# Tuning a minibinder against a STAS/SEC14 domain protein

The target is a STAS/SEC14 domain-containing protein from Burkholderiales: MSSGPALPPSRHPVVKPSFGRVSVGVHGRVMVSIAEGPFDAPLMAAVKRAVALAGKRLPADRRFGDLLEIRGSLQMDADALQELRASIDAFGSRGIVSLSTVFLVRPGLPGIERLPALMDIWRASRPVRRADNFETAWALVNADLAAAGLPTQEPPVRR

The starting design is a 65-residue minibinder: MVTFKIFLPRLSPNVIEISIEFTEDGTFNIELYDADGEAIGKVENLSEEELEEYLEKLEELLEEE

The predicted pose of the binder on its target:
Amino acid sequence: MSSGPALPPSRHPVVKPSFGRVSVGVHGRVMVSIAEGPFDAPLMAAVKRAVALAGKRLPADRRFGDLLEIRGSLQMDADALQELRASIDAFGSRGIVSLSTVFLVRPGLPGIERLPALMDIWRASRPVRRADNFETAWALVNADLAAAGLPTQEPPVRR
Amino acid sequence: MVTFKIFLPRLSPNVIEISIEFTEDGTFNIELYDADGEAIGKVENLSEEELEEYLEKLEELLEEE
Repeated sequence: MSSGPALPPSRHPVVKPSFGRVSVGVHGRVMVSIAEGPFDAPLMAAVKRAVALAGKRLPADRRFGDLLEIRGSLQMDADALQELRASIDAFGSRGIVSLSTVFLVRPGLPGIERLPALMDIWRASRPVRRADNFETAWALVNADLAAAGLPTQEPPVRR
Repeated sequence: MVTFKIFLPRLSPNVIEISIEFTEDGTFNIELYDADGEAIGKVENLSEEELEEYLEKLEELLEEE
């Protein structure tokens, strides 16, 4: 397992004009994020702020599950990747690290070949799992909560 | 922006989800949602500086809860 080298930038340039979207919320003990690529540095900086803000809703003990859905594209330029790594490091230094992170990625997503290397970034500090549908992803989140001795939760309203 | 200063204190107690879109024009749109998934606030066409001001204010209000 190669976790030392940085995730390489996408082979193809990010198409312009492009824009992305991120939505981050905390539902009880689960942070649920929907990130729609392609990703560039301004969007990744916004993701960091959204996570910090939504994180204000995390329980005081900061024991939480994490469900990250990726839509649109997994393409990410070098600056976005740097911002992502810096953000994960910054949250880790503040003690904000999920019990595990479940990646929800549907088959056929553009750039999906990058997913294993992307997941390795999180795997450095926490267990990481993958699902290709919401029902399975939520079940995995609940299993991780239960394994930590925490109550399972009803899924949020999907958007 | 004057609009978000008027509404944000009223909305903040219910905010549990924040959506940020970076547009092709280089501006940001924000949408806020409550626990039921209802959109309860929306601000469009923020510059990076306005986005930072908006998010700082929201952070302050959330800390006071």

The target site is a strand, Arg21 to His27, beside a helical face running from Pro42 to Arg57, with Asp40 and Arg159 in nearby loops. The binder's first strand pairs with the target strand through backbone hydrogen bonds, while its second helix lies against target Arg49, Leu53 and Lys56.

All structures and binding outcomes here are computed, and none has been measured. Each trial is compared with the baseline, the best design up to that point.

## Trial 1: p.Ile20Tyr

For binding to the target, p.Ile20Tyr is predicted to be highly detrimental. Ile20, on the binder's first strand, makes a backbone hydrogen bond with target Val22 and rests against target Ala46. With tyrosine, no reliable bound structure emerges. The ring may be too bulky for the space between strand and helix.

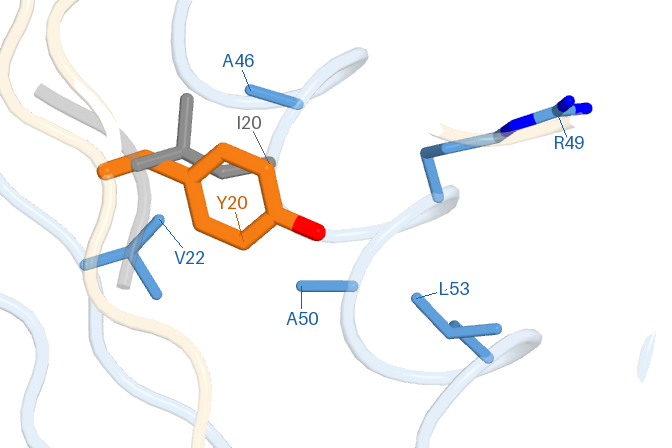
Binder p.Ile20Tyr near target Val22, Ala46, Ala50 and Leu53, with the old side chain gray, the new one orange and target residues blue. These views use one predicted model apiece and draw its polar contacts as dashes; the text goes by what most predictions agree on, which may be fewer bonds.

## Trial 2: p.Ile20Phe

The predicted binding outlook for p.Ile20Phe is negative. Phenylalanine keeps the backbone bond and touches target Val22, Ala46 and Ala50. Elsewhere, binder Pro13 loses its hydrogen bond to target Arg57, and binder Phe22 leaves target Asp40. As with tyrosine, bulk is the likely problem, so Ile20 stays.

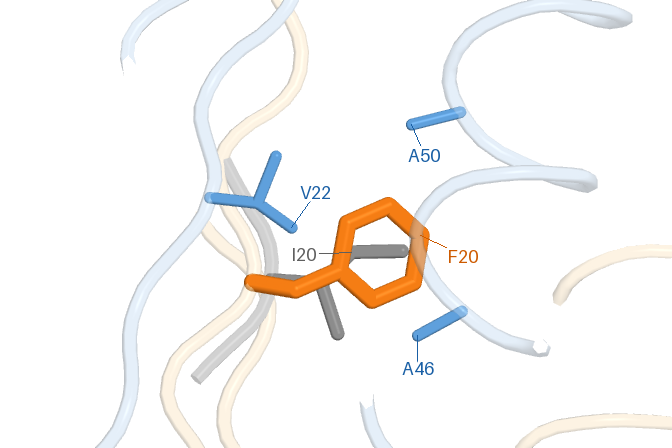
Binder p.Ile20Phe with target Val22, Ala46 and Ala50.

## Trial 3: p.Phe22Tyr

Against the baseline, p.Phe22Tyr is predicted to leave binding about the same. At this end of the binder strand, either ring meets target Pro42 and Leu43, and the backbone bond to target Gly20 holds. Tyrosine loses contact with target Asp40, and its hydroxyl gains no partner on the target. Phe22 remains.

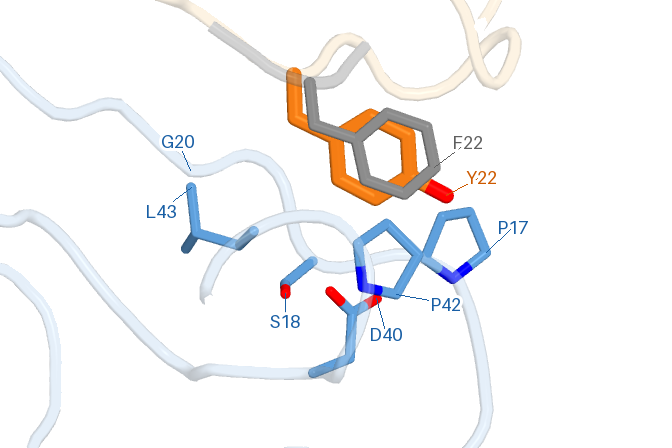
Binder p.Phe22Tyr with target Gly20, Asp40, Pro42 and Leu43.

## Trial 4: p.Ile16Val and p.Glu17Ile

Swapping in p.Ile16Val and p.Glu17Ile is expected to make a far weaker binder. Binder Val16 keeps the backbone bond to target Val26. Binder Ile17 touches target Gly25 and His27, but gives up glutamate's hydrogen bond to target Ser23 and salt bridge with target Arg159. Those losses may contribute, though the two strand changes cannot be separated. Both are dropped.

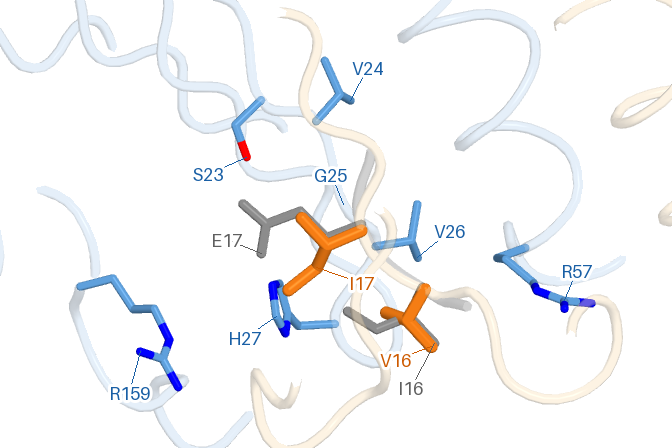
Binder p.Ile16Val and p.Glu17Ile with target Ser23 to His27, Arg57 and Arg159.

## Trial 5: p.Ser19Asp

Carrying p.Ser19Asp, the binder is predicted to attach less firmly. Mid-strand Ser19 sits against target Ser23, and aspartate adds a hydrogen bond there. However, hydrogen bonds from binder Ser12 to target Arg57 and from binder Tyr33 to target Arg159 disappear. A charge in this spot may unsettle more than its new bond repays, and the baseline stands.

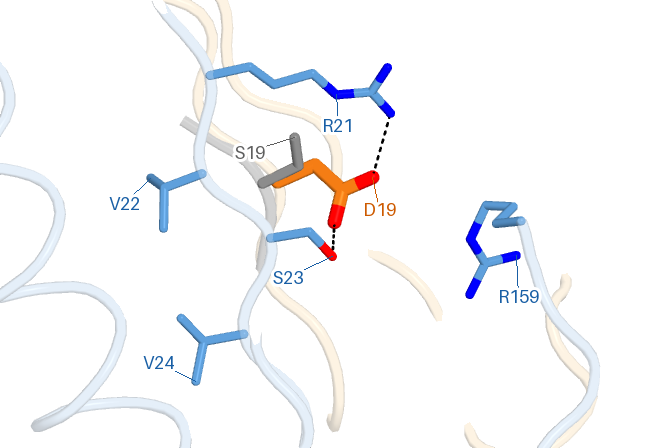
Binder p.Ser19Asp with target Arg21, Ser23 and Arg159.

## Trial 6: p.Ile18Asn and p.Glu21Ile

Together, p.Ile18Asn and p.Glu21Ile are predicted to be highly detrimental to binding. In the baseline strand, Ile18 leans on target Leu53 and Glu21 forms a salt bridge with target Arg21. The variant yields no trustworthy complex and is discarded. A polar group at a greasy spot or the missing charge partner could each be responsible.

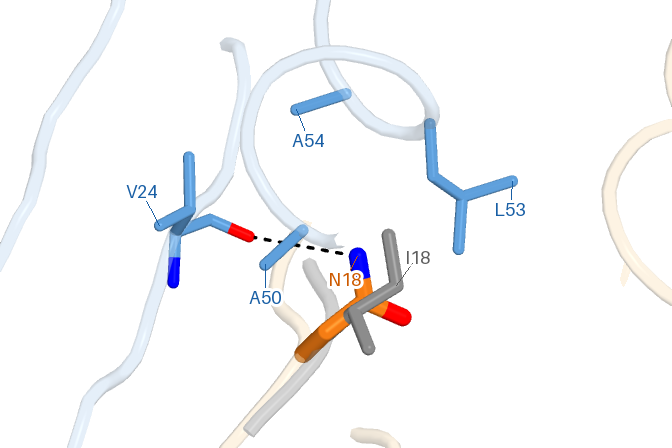
Binder p.Ile18Asn with target Val24, Ala50, Leu53 and Ala54.

## Trial 7: p.Asn14Asp

The computed outlook for p.Asn14Asp is roughly neutral. This position in the binder's first helix only grazes target Arg57 with either side chain. The added negative charge finds no salt bridge, and the change is not kept.

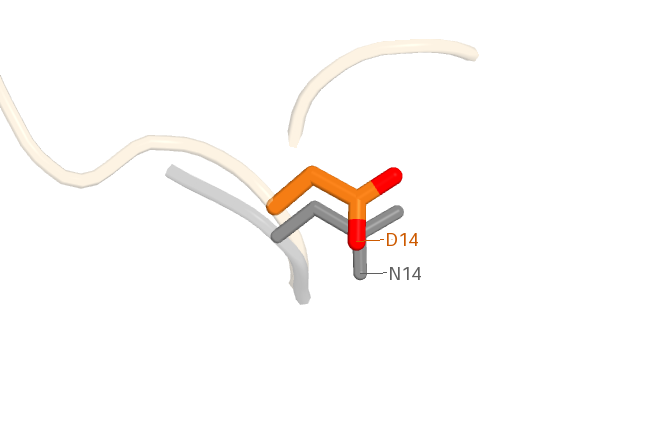
Binder p.Asn14Asp, with no target residue close enough to draw.

## Trial 8: p.Ser19Ala and p.Phe22Arg

Against the baseline, p.Ser19Ala with p.Phe22Arg is predicted to give a better binder. Binder Ala19 still touches target Ser23. Binder Arg22 retains the ring's contacts with target Pro42 and Leu43 and adds a salt bridge with target Asp40. Arginine plausibly suits this spot because its long stem covers nonpolar surface while its tip reaches the acid.

Binder Ile18 and Ile20 also reach target Ala50 and Leu43, respectively, although binder Ile16 loses its backbone bond to target Val26. Neither change can take sole credit, and both enter the baseline.

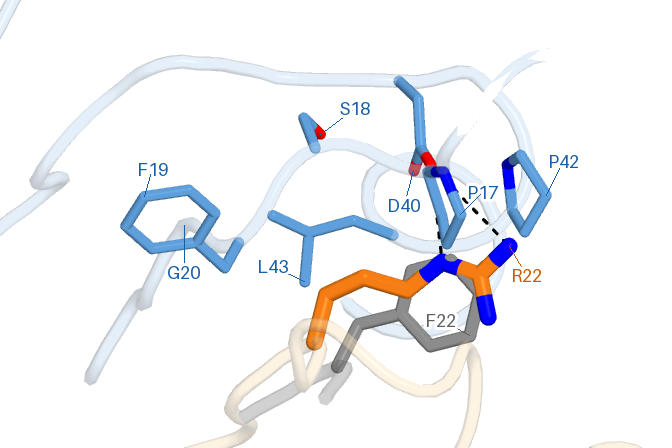
Binder p.Phe22Arg with target Phe19, Asp40, Pro42 and Leu43.

## Trial 9: p.Val15Glu

Swapping in p.Val15Glu is expected to leave an about equally good binder. This binder loop residue trades a backbone hydrogen bond to target Arg57 for contacts with target Val26 and His27 and a hydrogen bond to the backbone of target Gly28. The exchange seems to balance out, and Val15 stays.

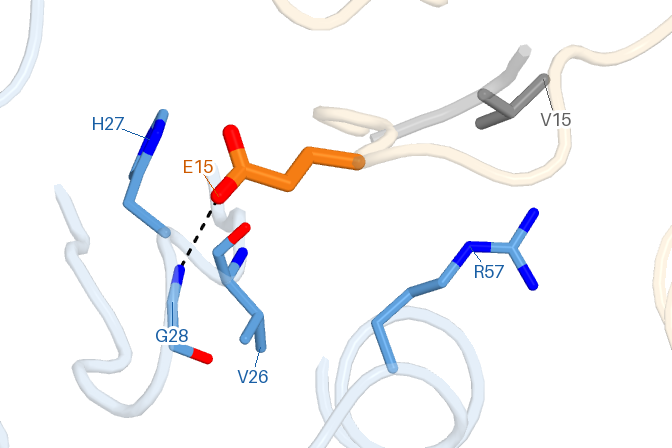
Binder p.Val15Glu with target Val26, His27, Gly28 and Arg57, the old binder overlaid on the new pose.

## Trial 10: p.Glu17Lys and p.Arg22Leu

Carrying p.Glu17Lys and p.Arg22Leu, the binder is modelled as attaching less firmly. Binder Lys17 loses the polar links to target Ser23 and Arg159 and brings a like charge toward that arginine. Binder Leu22 loses the salt bridge with target Asp40 and the contacts with target Pro42 and Leu43. Either could explain the decline, and neither is kept.

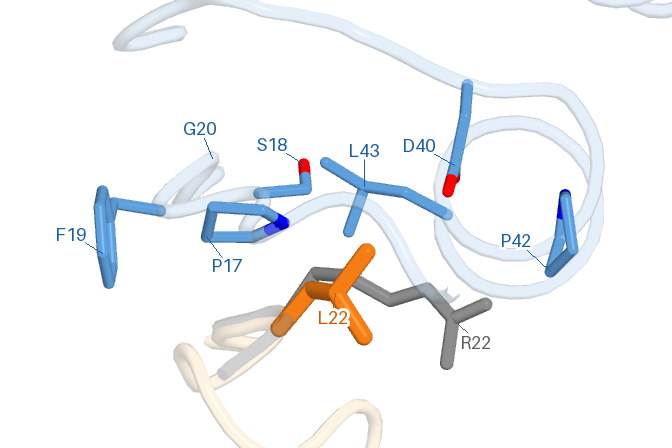
Binder p.Arg22Leu with target Ser18, Asp40, Pro42 and Leu43.

## Trial 11: p.Glu63Asp

For binding, p.Glu63Asp is predicted to be beneficial. Near the end of the binder's second helix, both acids form a salt bridge with target Lys56. The only new contact is distant, between binder Glu24 and target Lys16, so the contacts offer no clear explanation. Asp63 joins the baseline.

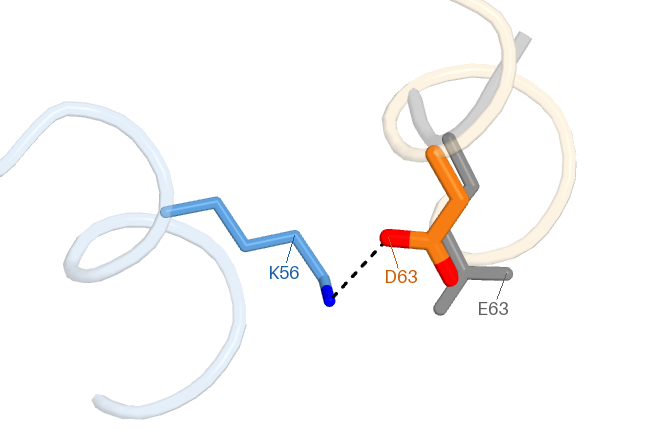
Binder p.Glu63Asp with target Lys56.

## Trial 12: p.Glu31Arg

The predicted outlook for p.Glu31Arg is negative. Glu31, on the binder's second strand, forms a salt bridge with target Arg21. Its replacement makes no lasting contact with the target, probably because the two positive charges repel. Glu31 stays.

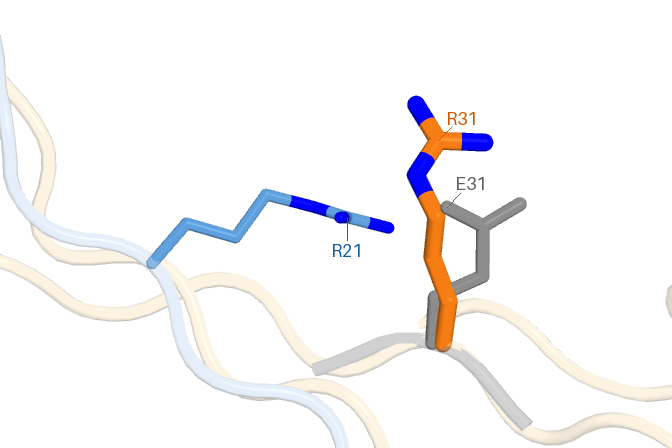
Binder p.Glu31Arg with target Arg21.

## Trial 13: p.Glu17Ser

Against the baseline, p.Glu17Ser is predicted to leave binding essentially unchanged. Serine only brushes the target strand and loses the salt bridge with target Arg159. That arginine instead engages binder Glu38 and the backbone of binder Gly37, which may compensate. Glu17 is retained, but its salt bridge appears replaceable, so that loss alone may not explain trials 4 and 10.

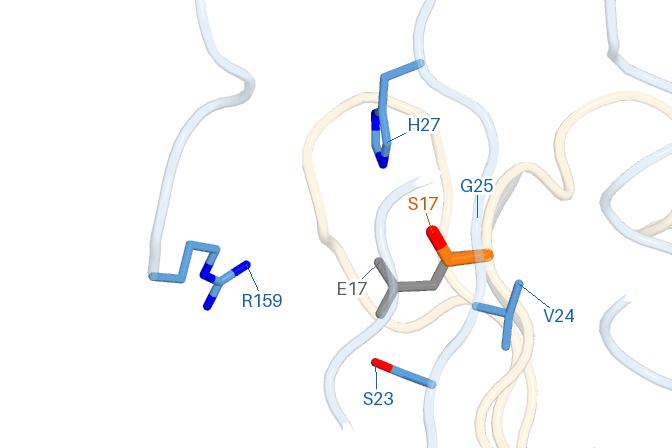
Binder p.Glu17Ser with target Val24, Gly25, His27 and Arg159.

## Trial 14: p.Asn14Phe

Swapping in p.Asn14Phe is expected to make a stronger binder. Like asparagine and aspartate at this binder position, phenylalanine hardly reaches target Arg57. Binder Ile16 loses contact with that arginine, and binder Glu24 with target Lys16. The contacts do not account for the gain, but Phe14 is carried forward.

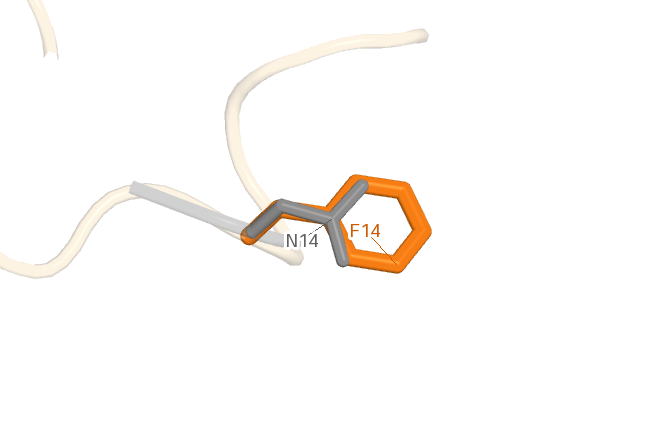
Binder p.Asn14Phe, with no target residue near enough to show.

## Trial 15: p.Ile18Val and p.Glu59Thr

Carrying p.Ile18Val and p.Glu59Thr, the binder is predicted to hold less firmly. Binder Val18 keeps the backbone bond to target Val24 but no longer reaches target Ala50 or Leu53. On the binder's second helix, Thr59 loses the salt bridge with target Arg49 and only skims target Leu53 and Lys56. Both side chains seem too short, though their separate costs are unknown. The baseline stands.

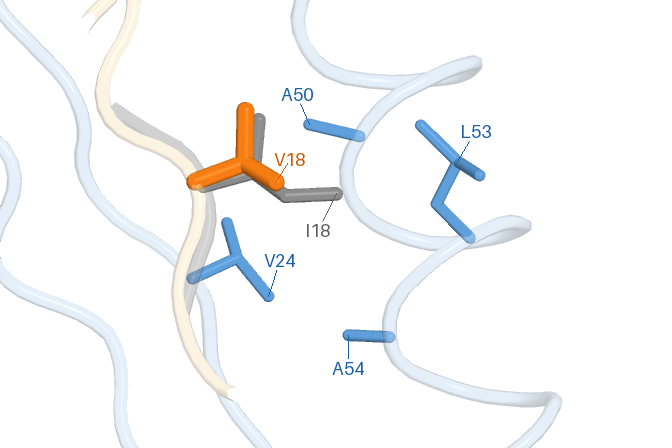
Binder p.Ile18Val with target Val24, Ala50, Leu53 and Ala54.

## Trial 16: p.Leu62Ala

For binding, p.Leu62Ala is predicted to be detrimental. Leu62, on the binder's second helix, nestles against target Leu53 and Lys56, which alanine scarcely reaches. Binder Ile20 also loses contact with target Ala46 and Ala50, suggesting that the leucine helps seat the wider interface. Leu62 stays.

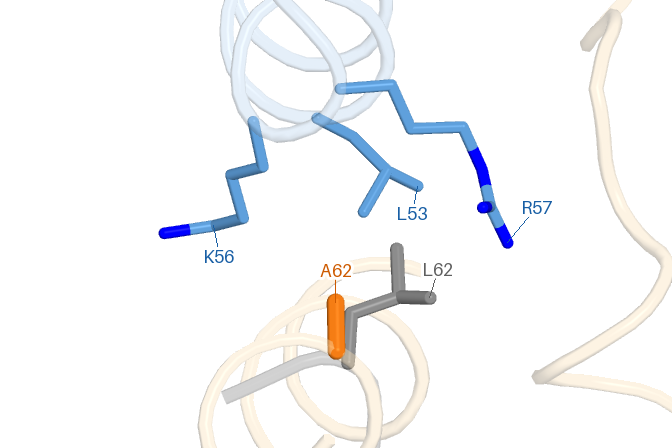
Binder p.Leu62Ala with target Leu53, Lys56 and Arg57.

## What this target wants

The best design comes from trial 14 and carries p.Asn14Phe, p.Ser19Ala, p.Phe22Arg and p.Glu63Asp. It is predicted to bind far better than the start, with a confidently modelled interface.

Its sequence is: MVTFKIFLPRLSPFVIEIAIERTEDGTFNIELYDADGEAIGKVENLSEEELEEYLEKLEELLDEE

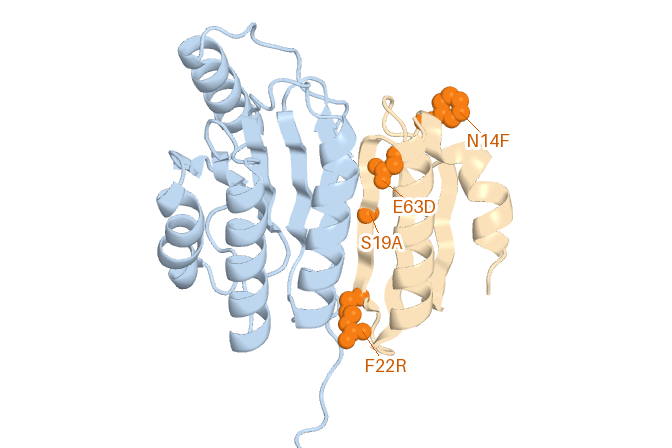
The final complex, with the target pale blue, the binder pale orange and side chains that differ from the start as orange spheres.

The predictions favor a binder strand paired through positions 18, 20 and 22 with target Val24, Val22 and Gly20. They favor aliphatic side chains against the target helix: binder Ile18 and Ile20, with leucines including Leu62 around target Leu53.

Around that core, they favor complementary charges. Binder Arg22, tested together with Ala19, meets target Asp40. Binder Glu31 meets target Arg21, Glu52 and Glu59 meet target Arg49, and Asp63 meets target Lys56. Phenylalanine is preferred at binder position 14 for unclear reasons, while positions 15 and 17 tolerate some substitution.

On the binder, the predictions argue against aromatic rings at 20, aspartate at 19, a positive charge at 31 and a short side chain at 62. Shortening positions 18 and 59, or making 18 polar, also looks unfavorable, though that evidence comes only from paired changes.